# A nanobody against the helical face of a DUF465 protein

The binder covers a largely helical surface on a DUF465 domain-containing protein from Bradyrhizobium. Nonpolar and aromatic side chains fill the middle of this surface, with a basic edge on one side and an acidic edge on the other.

Target sequence: MTPKFEAEVAQLAREIKARRRYIDDQGALIDVLERDGHDVLEQRNALAKERSDLAVRIARHFRLLEQIASDDLPVRG

Starting nanobody (VHH): EVQLVESGGGVVQPGGSLRLSCAASGSIFSDDFMAWYRQAPGKQRELVALIYDDDFAASADSVKGRFTISRVNAKDTVYLQMNSLRPEDTALYYCYMFTIAGGSYHRYWGQGTLVTVSS

Predicted starting complex, target first:
């Protein structure tokens, strides 16, 4: 496995974590605003797009991790 | 460095359950993720389940709803709860850790624990 590949794996893990934290925080905020009577339609639409982006990144992360397993063959000997 | 030791493998009948454990020792770190992979005879090693350092977990479609990866906060131990086991789950199960330490990437594999599902 090349250093570029490992860097992408690490970068995706960090991005996924950061996006999940953002999505969770925004979801909680939107729920509070809605209970308080605010119109949150734009915020919910933006959050839906963030959730879709996260799903794509998770799928890519799984694909890279499957490739790591293929490339990480035991050393003969 | 880090050493990973798996345990909990064994022989079980279809429909049965097993719980695998992976104990990590050495310079333990939480800025990363851990995973379970498995390798059936004659097949490539495949990802089964993954848990990030904030305990968010994801699993492969082939085991979704049957296998659950989890972590114990006070221990650097990761579990794989395996329910509704099928003969195709027969494999050598490996614990995996990916970590960033000292500005470098580190990857650790356990030696594997064998799970056999047969009648």
């Amino acid at each position: 496995m090349t250093p570029k590949f490992e860097a992408e794996v690490a970068q995706l893990a960090r991005e996924i974590k950061a996006r999940r934290r953002y999505i969770d925080d925004q979801g909680a905020l939107i729920d509070v605003l809605e209970r308080d009577g605010h119109d949150v339609l734009e915020q919910r639409n933006a959050l839906a797009k963030e959730r879709s982006d996260l799903a794509v990144r998770i799928a890519r992360h799984f694909r890279l991790l499957e490739q790591i397993a293929s490339d990480d063959l035991p050393v003969r000997g | 460095e880090v050493q990973l030791v798996e345990s909990g493998g064994g022989v079980v009948q279809p429909g049965g359950s097993l719980r695998l454990s992976c104990a990590a020792s050495g310079s333990i770190f939480s800025d990363d993720f851990m995973a379970w992979y498995r390798q059936a005879p004659g097949k490539q090693r495949e990802l089964v389940a993954l848990i990030y350092d904030d305990d968010f977990a994801a699993s492969a479609d082939s085991v979704k709803g049957r296998f659950t990866i989890s972590r114990v906060n006070a221990k650097d131990t990761v579990y794989l709860q395996m329910n509704s086991l099928r003969p195709e789950d027969t494999a050598l199960y490996y614990c995996y850790m990916f970590t960033i330490a000292g500005g470098s990437y580190h990857r650790y594999w356990g030696q594997g624990t064998l799970v056999t599902v047969s009648s």

Numbering is sequential along each chain and follows no antibody scheme. All structures and effects on binding come from computation, with no experimental measurement. Each design edits the baseline, the best binder so far, and its edits carry forward only if it becomes the new baseline.

## The central patch and basic edge

D31->W + Y52->I underperforms the starting baseline in silico by a wide margin. In the baseline, D31 of CDR1 forms a salt bridge with target K17, while Y52 of CDR2 lies against target A13, I16 and H61 and hydrogen-bonds to that histidine. The edits remove a charge and a phenolic ring, but the model cannot place this binder reliably, so its contacts are unknown.

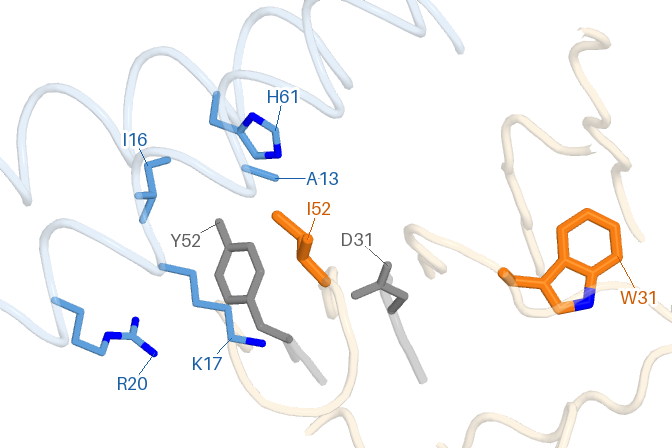
Y52->I and D31->W near target A13, I16, K17 and H61, with old side chains gray, new ones orange and target residues blue. Only one of the repeated predictions is pictured each time, with dashes for its possible hydrogen bonds; the description keeps to bonds found in a majority of the models.

Predicted affinity is lower for F33->L + F56->H. In CDR1, F33 spans target V9, A13, H61 and L65, whereas leucine reaches only L65. In CDR2, H56 keeps the contacts with target R20 and I58 and adds a hydrogen bond to R20. Reduced coverage at position 33 is a plausible cause, though neither edit is isolated.

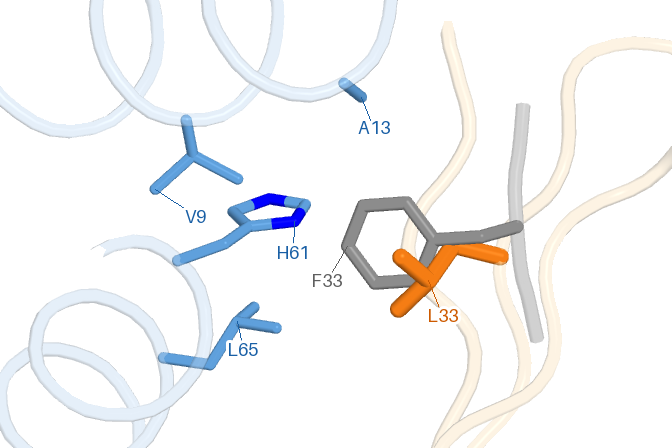
F33->L beside target V9, A13, H61 and L65.

With D54->E + F56->S + T99->Q, predicted affinity is about unchanged. E54 loses the salt bridge to target R20, serine only grazes target R20 and I58, and CDR3 position 99 has no stable contact before or after. Binder D53 also loses its salt bridge to target K17. The contacts do not explain why these losses are tolerated.

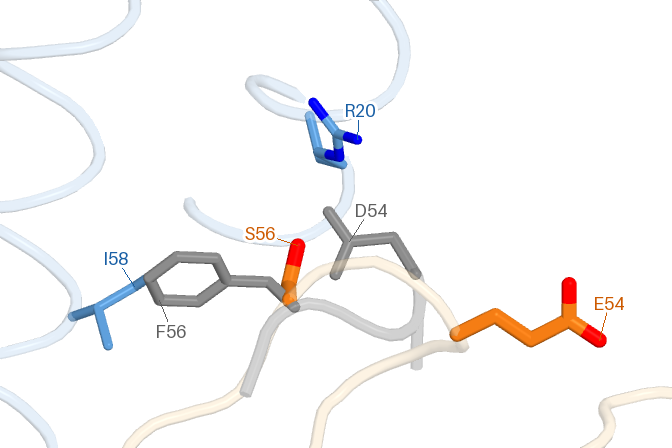
F56->S and D54->E near target R20 and I58, with the old binder overlaid on the new pose.

Y52->I + F98->L + I100->V is far less likely to bind, by the model. Besides replacing the tyrosine, it shrinks two CDR3 residues: F98, which covers target V9 and A10, and I100, which meets A10. No dependable pose emerges. Such small target side chains may need bulky partners, but Y52->I could also account for the drop.

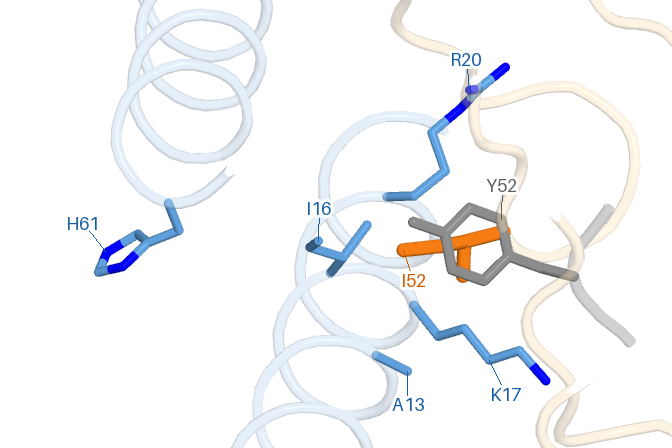
Y52->I among target A13, I16, K17, R20 and H61.

## The CDR2 flank and CDR3 contacts

S59->W performs on a par with the baseline in silico. Both serine and tryptophan at this CDR2 position merely brush target F62, so the large ring apparently finds little extra surface to bury.

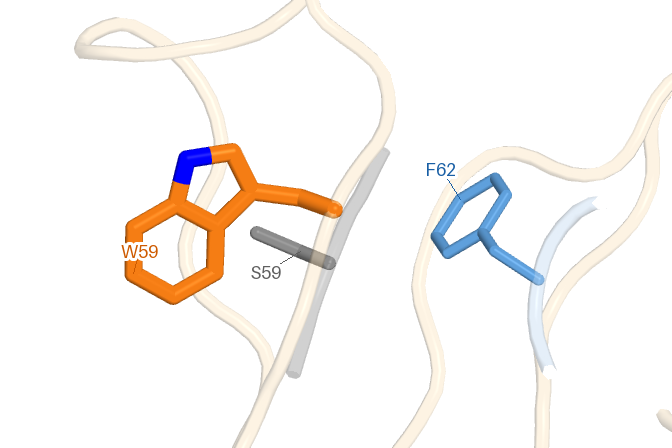
S59->W beside target F62.

A58->R + Y105->N leaves predicted affinity roughly level. Arginine keeps the CDR2 alanine's contact with target F62. In CDR3, Y105 rests on target E6, A7 and A10, while asparagine only skims E6 and A10. A new salt bridge from binder D32 to target K17 may offset that loss.

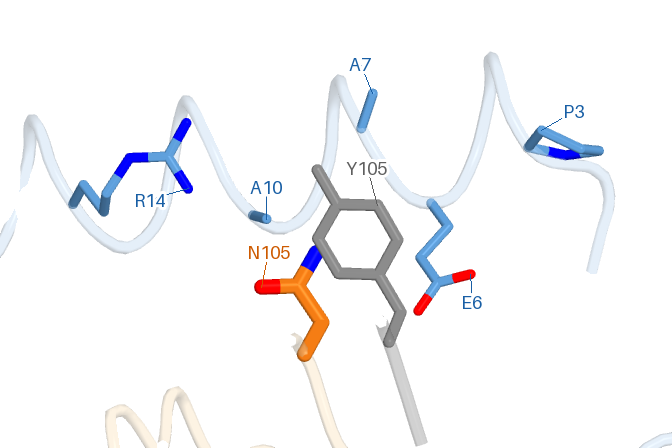
Y105->N near target E6, A7 and A10.

For Y52->F + F98->I + Y105->N, predicted affinity is much lower. Phenylalanine lacks the hydroxyl for hydrogen bonding to target H61, and the other edits remove both CDR3 rings next to target A10. Without a reliable modelled pose, the hydroxyl's role cannot be separated from theirs.

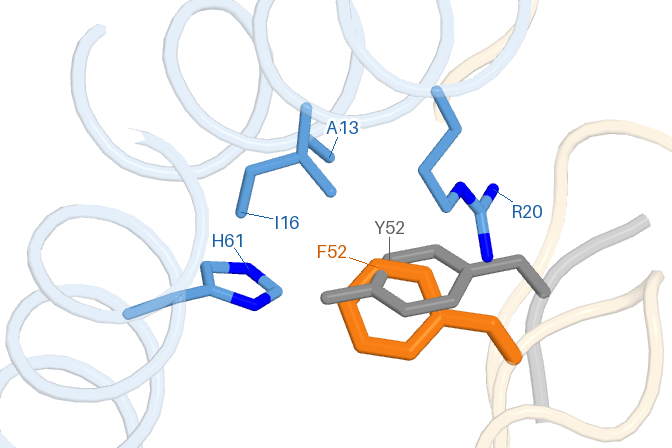
Y52->F with target A13, I16, R20 and H61.

Y52->D + F56->H + I100->T underperforms in silico. Aspartate holds none of the tyrosine's contacts, H56 hydrogen-bonds to target R20 but leaves target I58, and T100 scarcely reaches target A10. Binder D54 also loses its salt bridge. A short, charged residue probably suits the nonpolar surface at target A13 and I16 poorly, although the other edits may contribute.

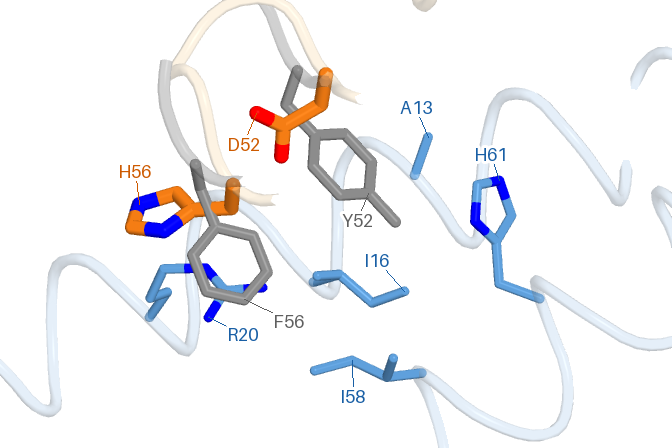
Y52->D and F56->H near target A13, I16, R20, I58 and H61.

The model finds Y105->N + R107->E about as likely to bind as the baseline. R107 in CDR3 touches target M1 and forms salt bridges with target E6 and D72; glutamate instead puts a like charge near D72. N105 retains only target E6, which binder F98 now also contacts. Tolerance of this charge reversal suggests that the salt bridges contribute little overall.

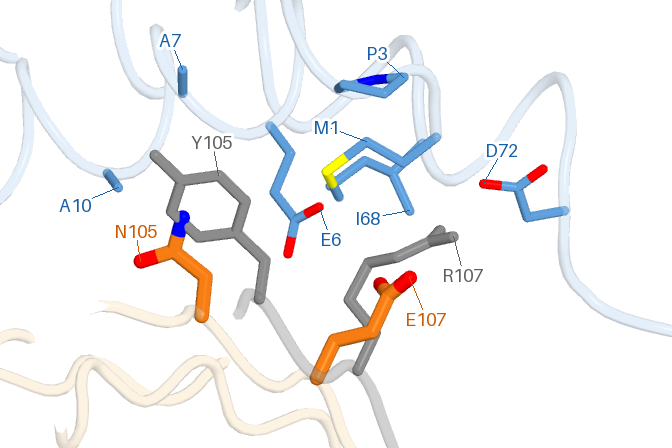
Y105->N and R107->E near target M1, E6, A10 and D72.

## Around target F62

L50->Y makes little difference to predicted affinity. The CDR2 tyrosine keeps leucine's contacts with target F62 and L65 and adds H61. Its neighbours shift: binder F56 gains target A13, I16 and K17, while binder F33 loses target V9 and H61 and binder Y52 loses target I16. The ring seems to redistribute packing without improving it.

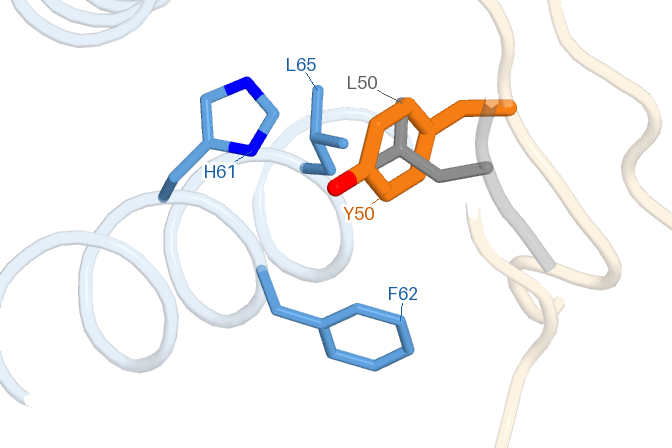
L50->Y against target H61, F62 and L65.

A58->V outperforms the baseline in silico and replaces it. Alanine touches only target F62, whereas valine also reaches target I58. This lone edit accounts for the gain, probably because two extra methyl groups bury more of the hydrophobic patch. The longer, charged arginine, tried earlier alongside another edit, gained no such contact.

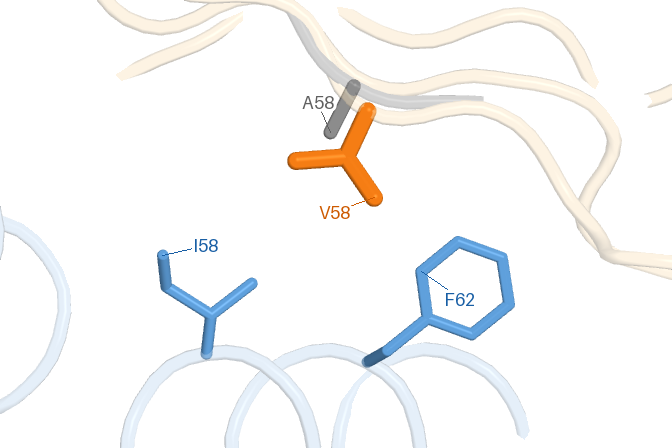
A58->V against target I58 and F62.

On the V58 baseline, F56->L + Y105->N gives similar predicted affinity. Leucine preserves the contacts with target R20 and I58, suggesting that position 56 can do without a ring. N105 keeps target E6 but loses A7 and A10, while binder I100 gains contact with A10.

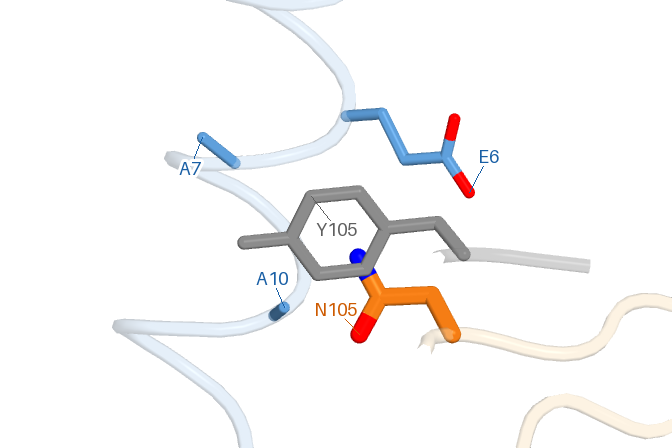
Y105->N beside target E6, A7 and A10.

## The charged edges and periphery

R107->K roughly matches the baseline in silico. Lysine reproduces arginine's salt bridges to target E6 and D72, as befits another long, positively charged side chain.

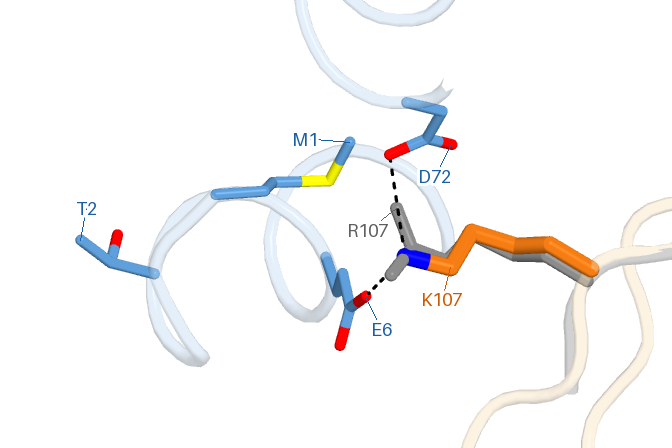
R107->K near target M1, E6 and D72.

After S59->P, the binder is about equally likely to bind, by the model. Proline, like serine, makes only glancing contact with target F62. Its backbone constraint appears tolerated, although binder D54 loses a contact with target K17.

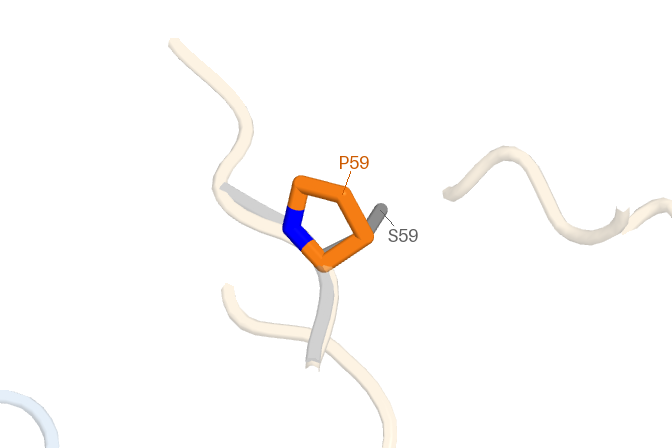
S59->P, with no target residue close enough to draw.

S59->N also leaves predicted affinity essentially where it was. The amide stays at the fringe of target F62, as serine does. Similar results for such different side chains suggest that position 59 contributes little.

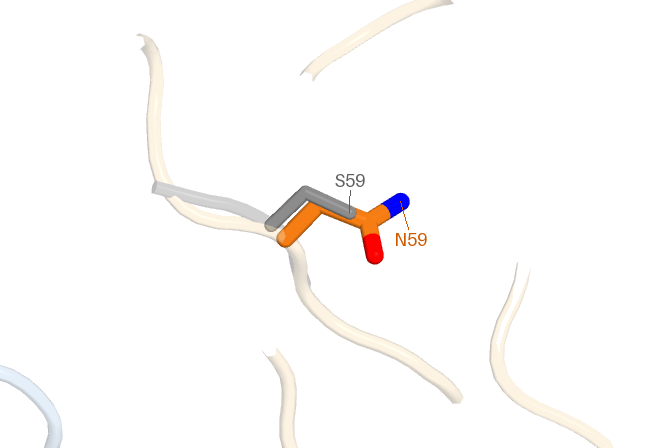
S59->N, with no target residue within drawing range.

Predicted affinity is higher with D32->N + T99->L + R107->Q, which becomes the baseline. In CDR1, D32 only grazes target A10, whereas N32 makes a backbone hydrogen bond with target K17. L99, like threonine, has no lasting target contact, though neighbouring I100 gains target A10. Q107 trades both salt bridges for a hydrogen bond to target E6 and contact with target M1. Neutral amides may supply polar contacts at a lower cost of shedding water, but no edit can be credited individually.

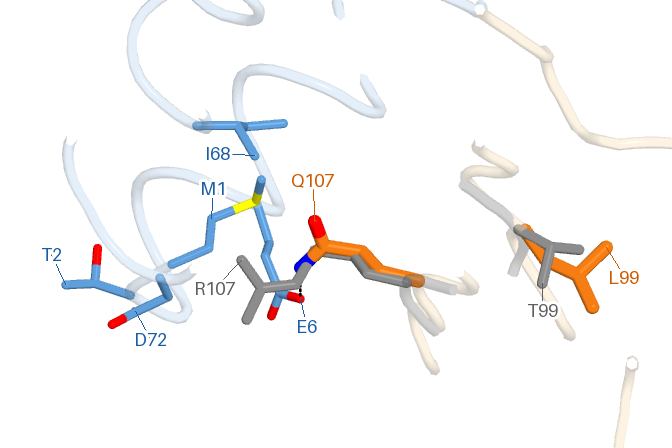
R107->Q and T99->L, shown with target M1, E6, I68 and D72.

Adding D31->Q + Y105->N makes the binder more likely to bind, by the model, and both edits are kept. Q31 gives up the salt bridge and only brushes target K17, while N105 loses the tyrosine's contacts. Elsewhere, binder Y52 gains a backbone hydrogen bond with target K17, binder I100 reaches target A13, and binder H106 meets target E6 as Q107 loses its hydrogen bond there. The benefit may therefore come from a resettled interface. Y105->N accompanied no gain earlier, so D31->Q or the changed background may matter.

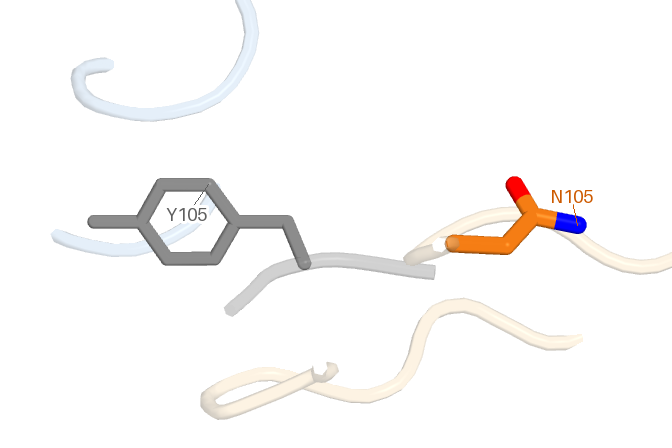
Y105->N, with the old binder overlaid on the new pose and no target residue close enough to draw.

## The whole interface

The best design carries D31->Q + D32->N + A58->V + T99->L + Y105->N + R107->Q. It far outperforms the start in silico, and its interface is predicted with moderate confidence.

Final sequence: EVQLVESGGGVVQPGGSLRLSCAASGSIFSQNFMAWYRQAPGKQRELVALIYDDDFAVSADSVKGRFTISRVNAKDTVYLQMNSLRPEDTALYYCYMFLIAGGSNHQYWGQGTLVTVSS

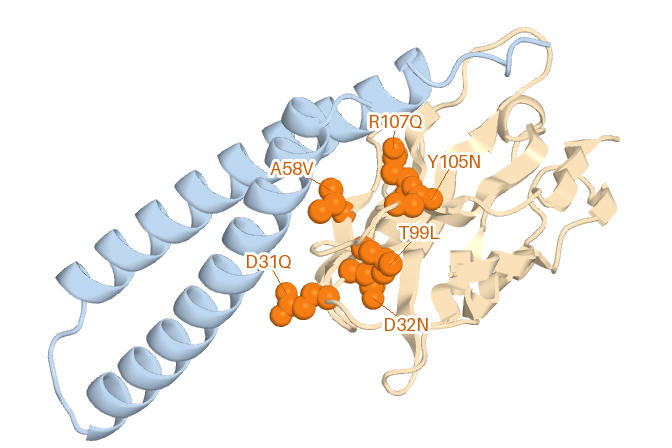
The final complex, with the target pale blue, the binder pale orange and side chains that differ from the start as orange spheres.

The predictions favor an aromatic and hydrophobic core: binder F33 across target V9, A13, H61 and L65, binder Y52 against target I16 and hydrogen-bonded to H61, and binder F98 and I100 over target A10. Binder L47, L50 and V58 cover target F62, and the small, branched valine is the only improvement traced to a single edit.

At the edges, the predictions favor neutral amides at binder positions 31, 32, 105 and 107, in combination with L99, while binder D53 and D55 pair with target K17 and R20. Position 59 accepts varied side chains, and opposite charges need not be matched at the acidic edge. The edits to avoid are those that shrink F33, Y52, F98 or I100: every design that does so has lower predicted affinity, although each also carries other edits.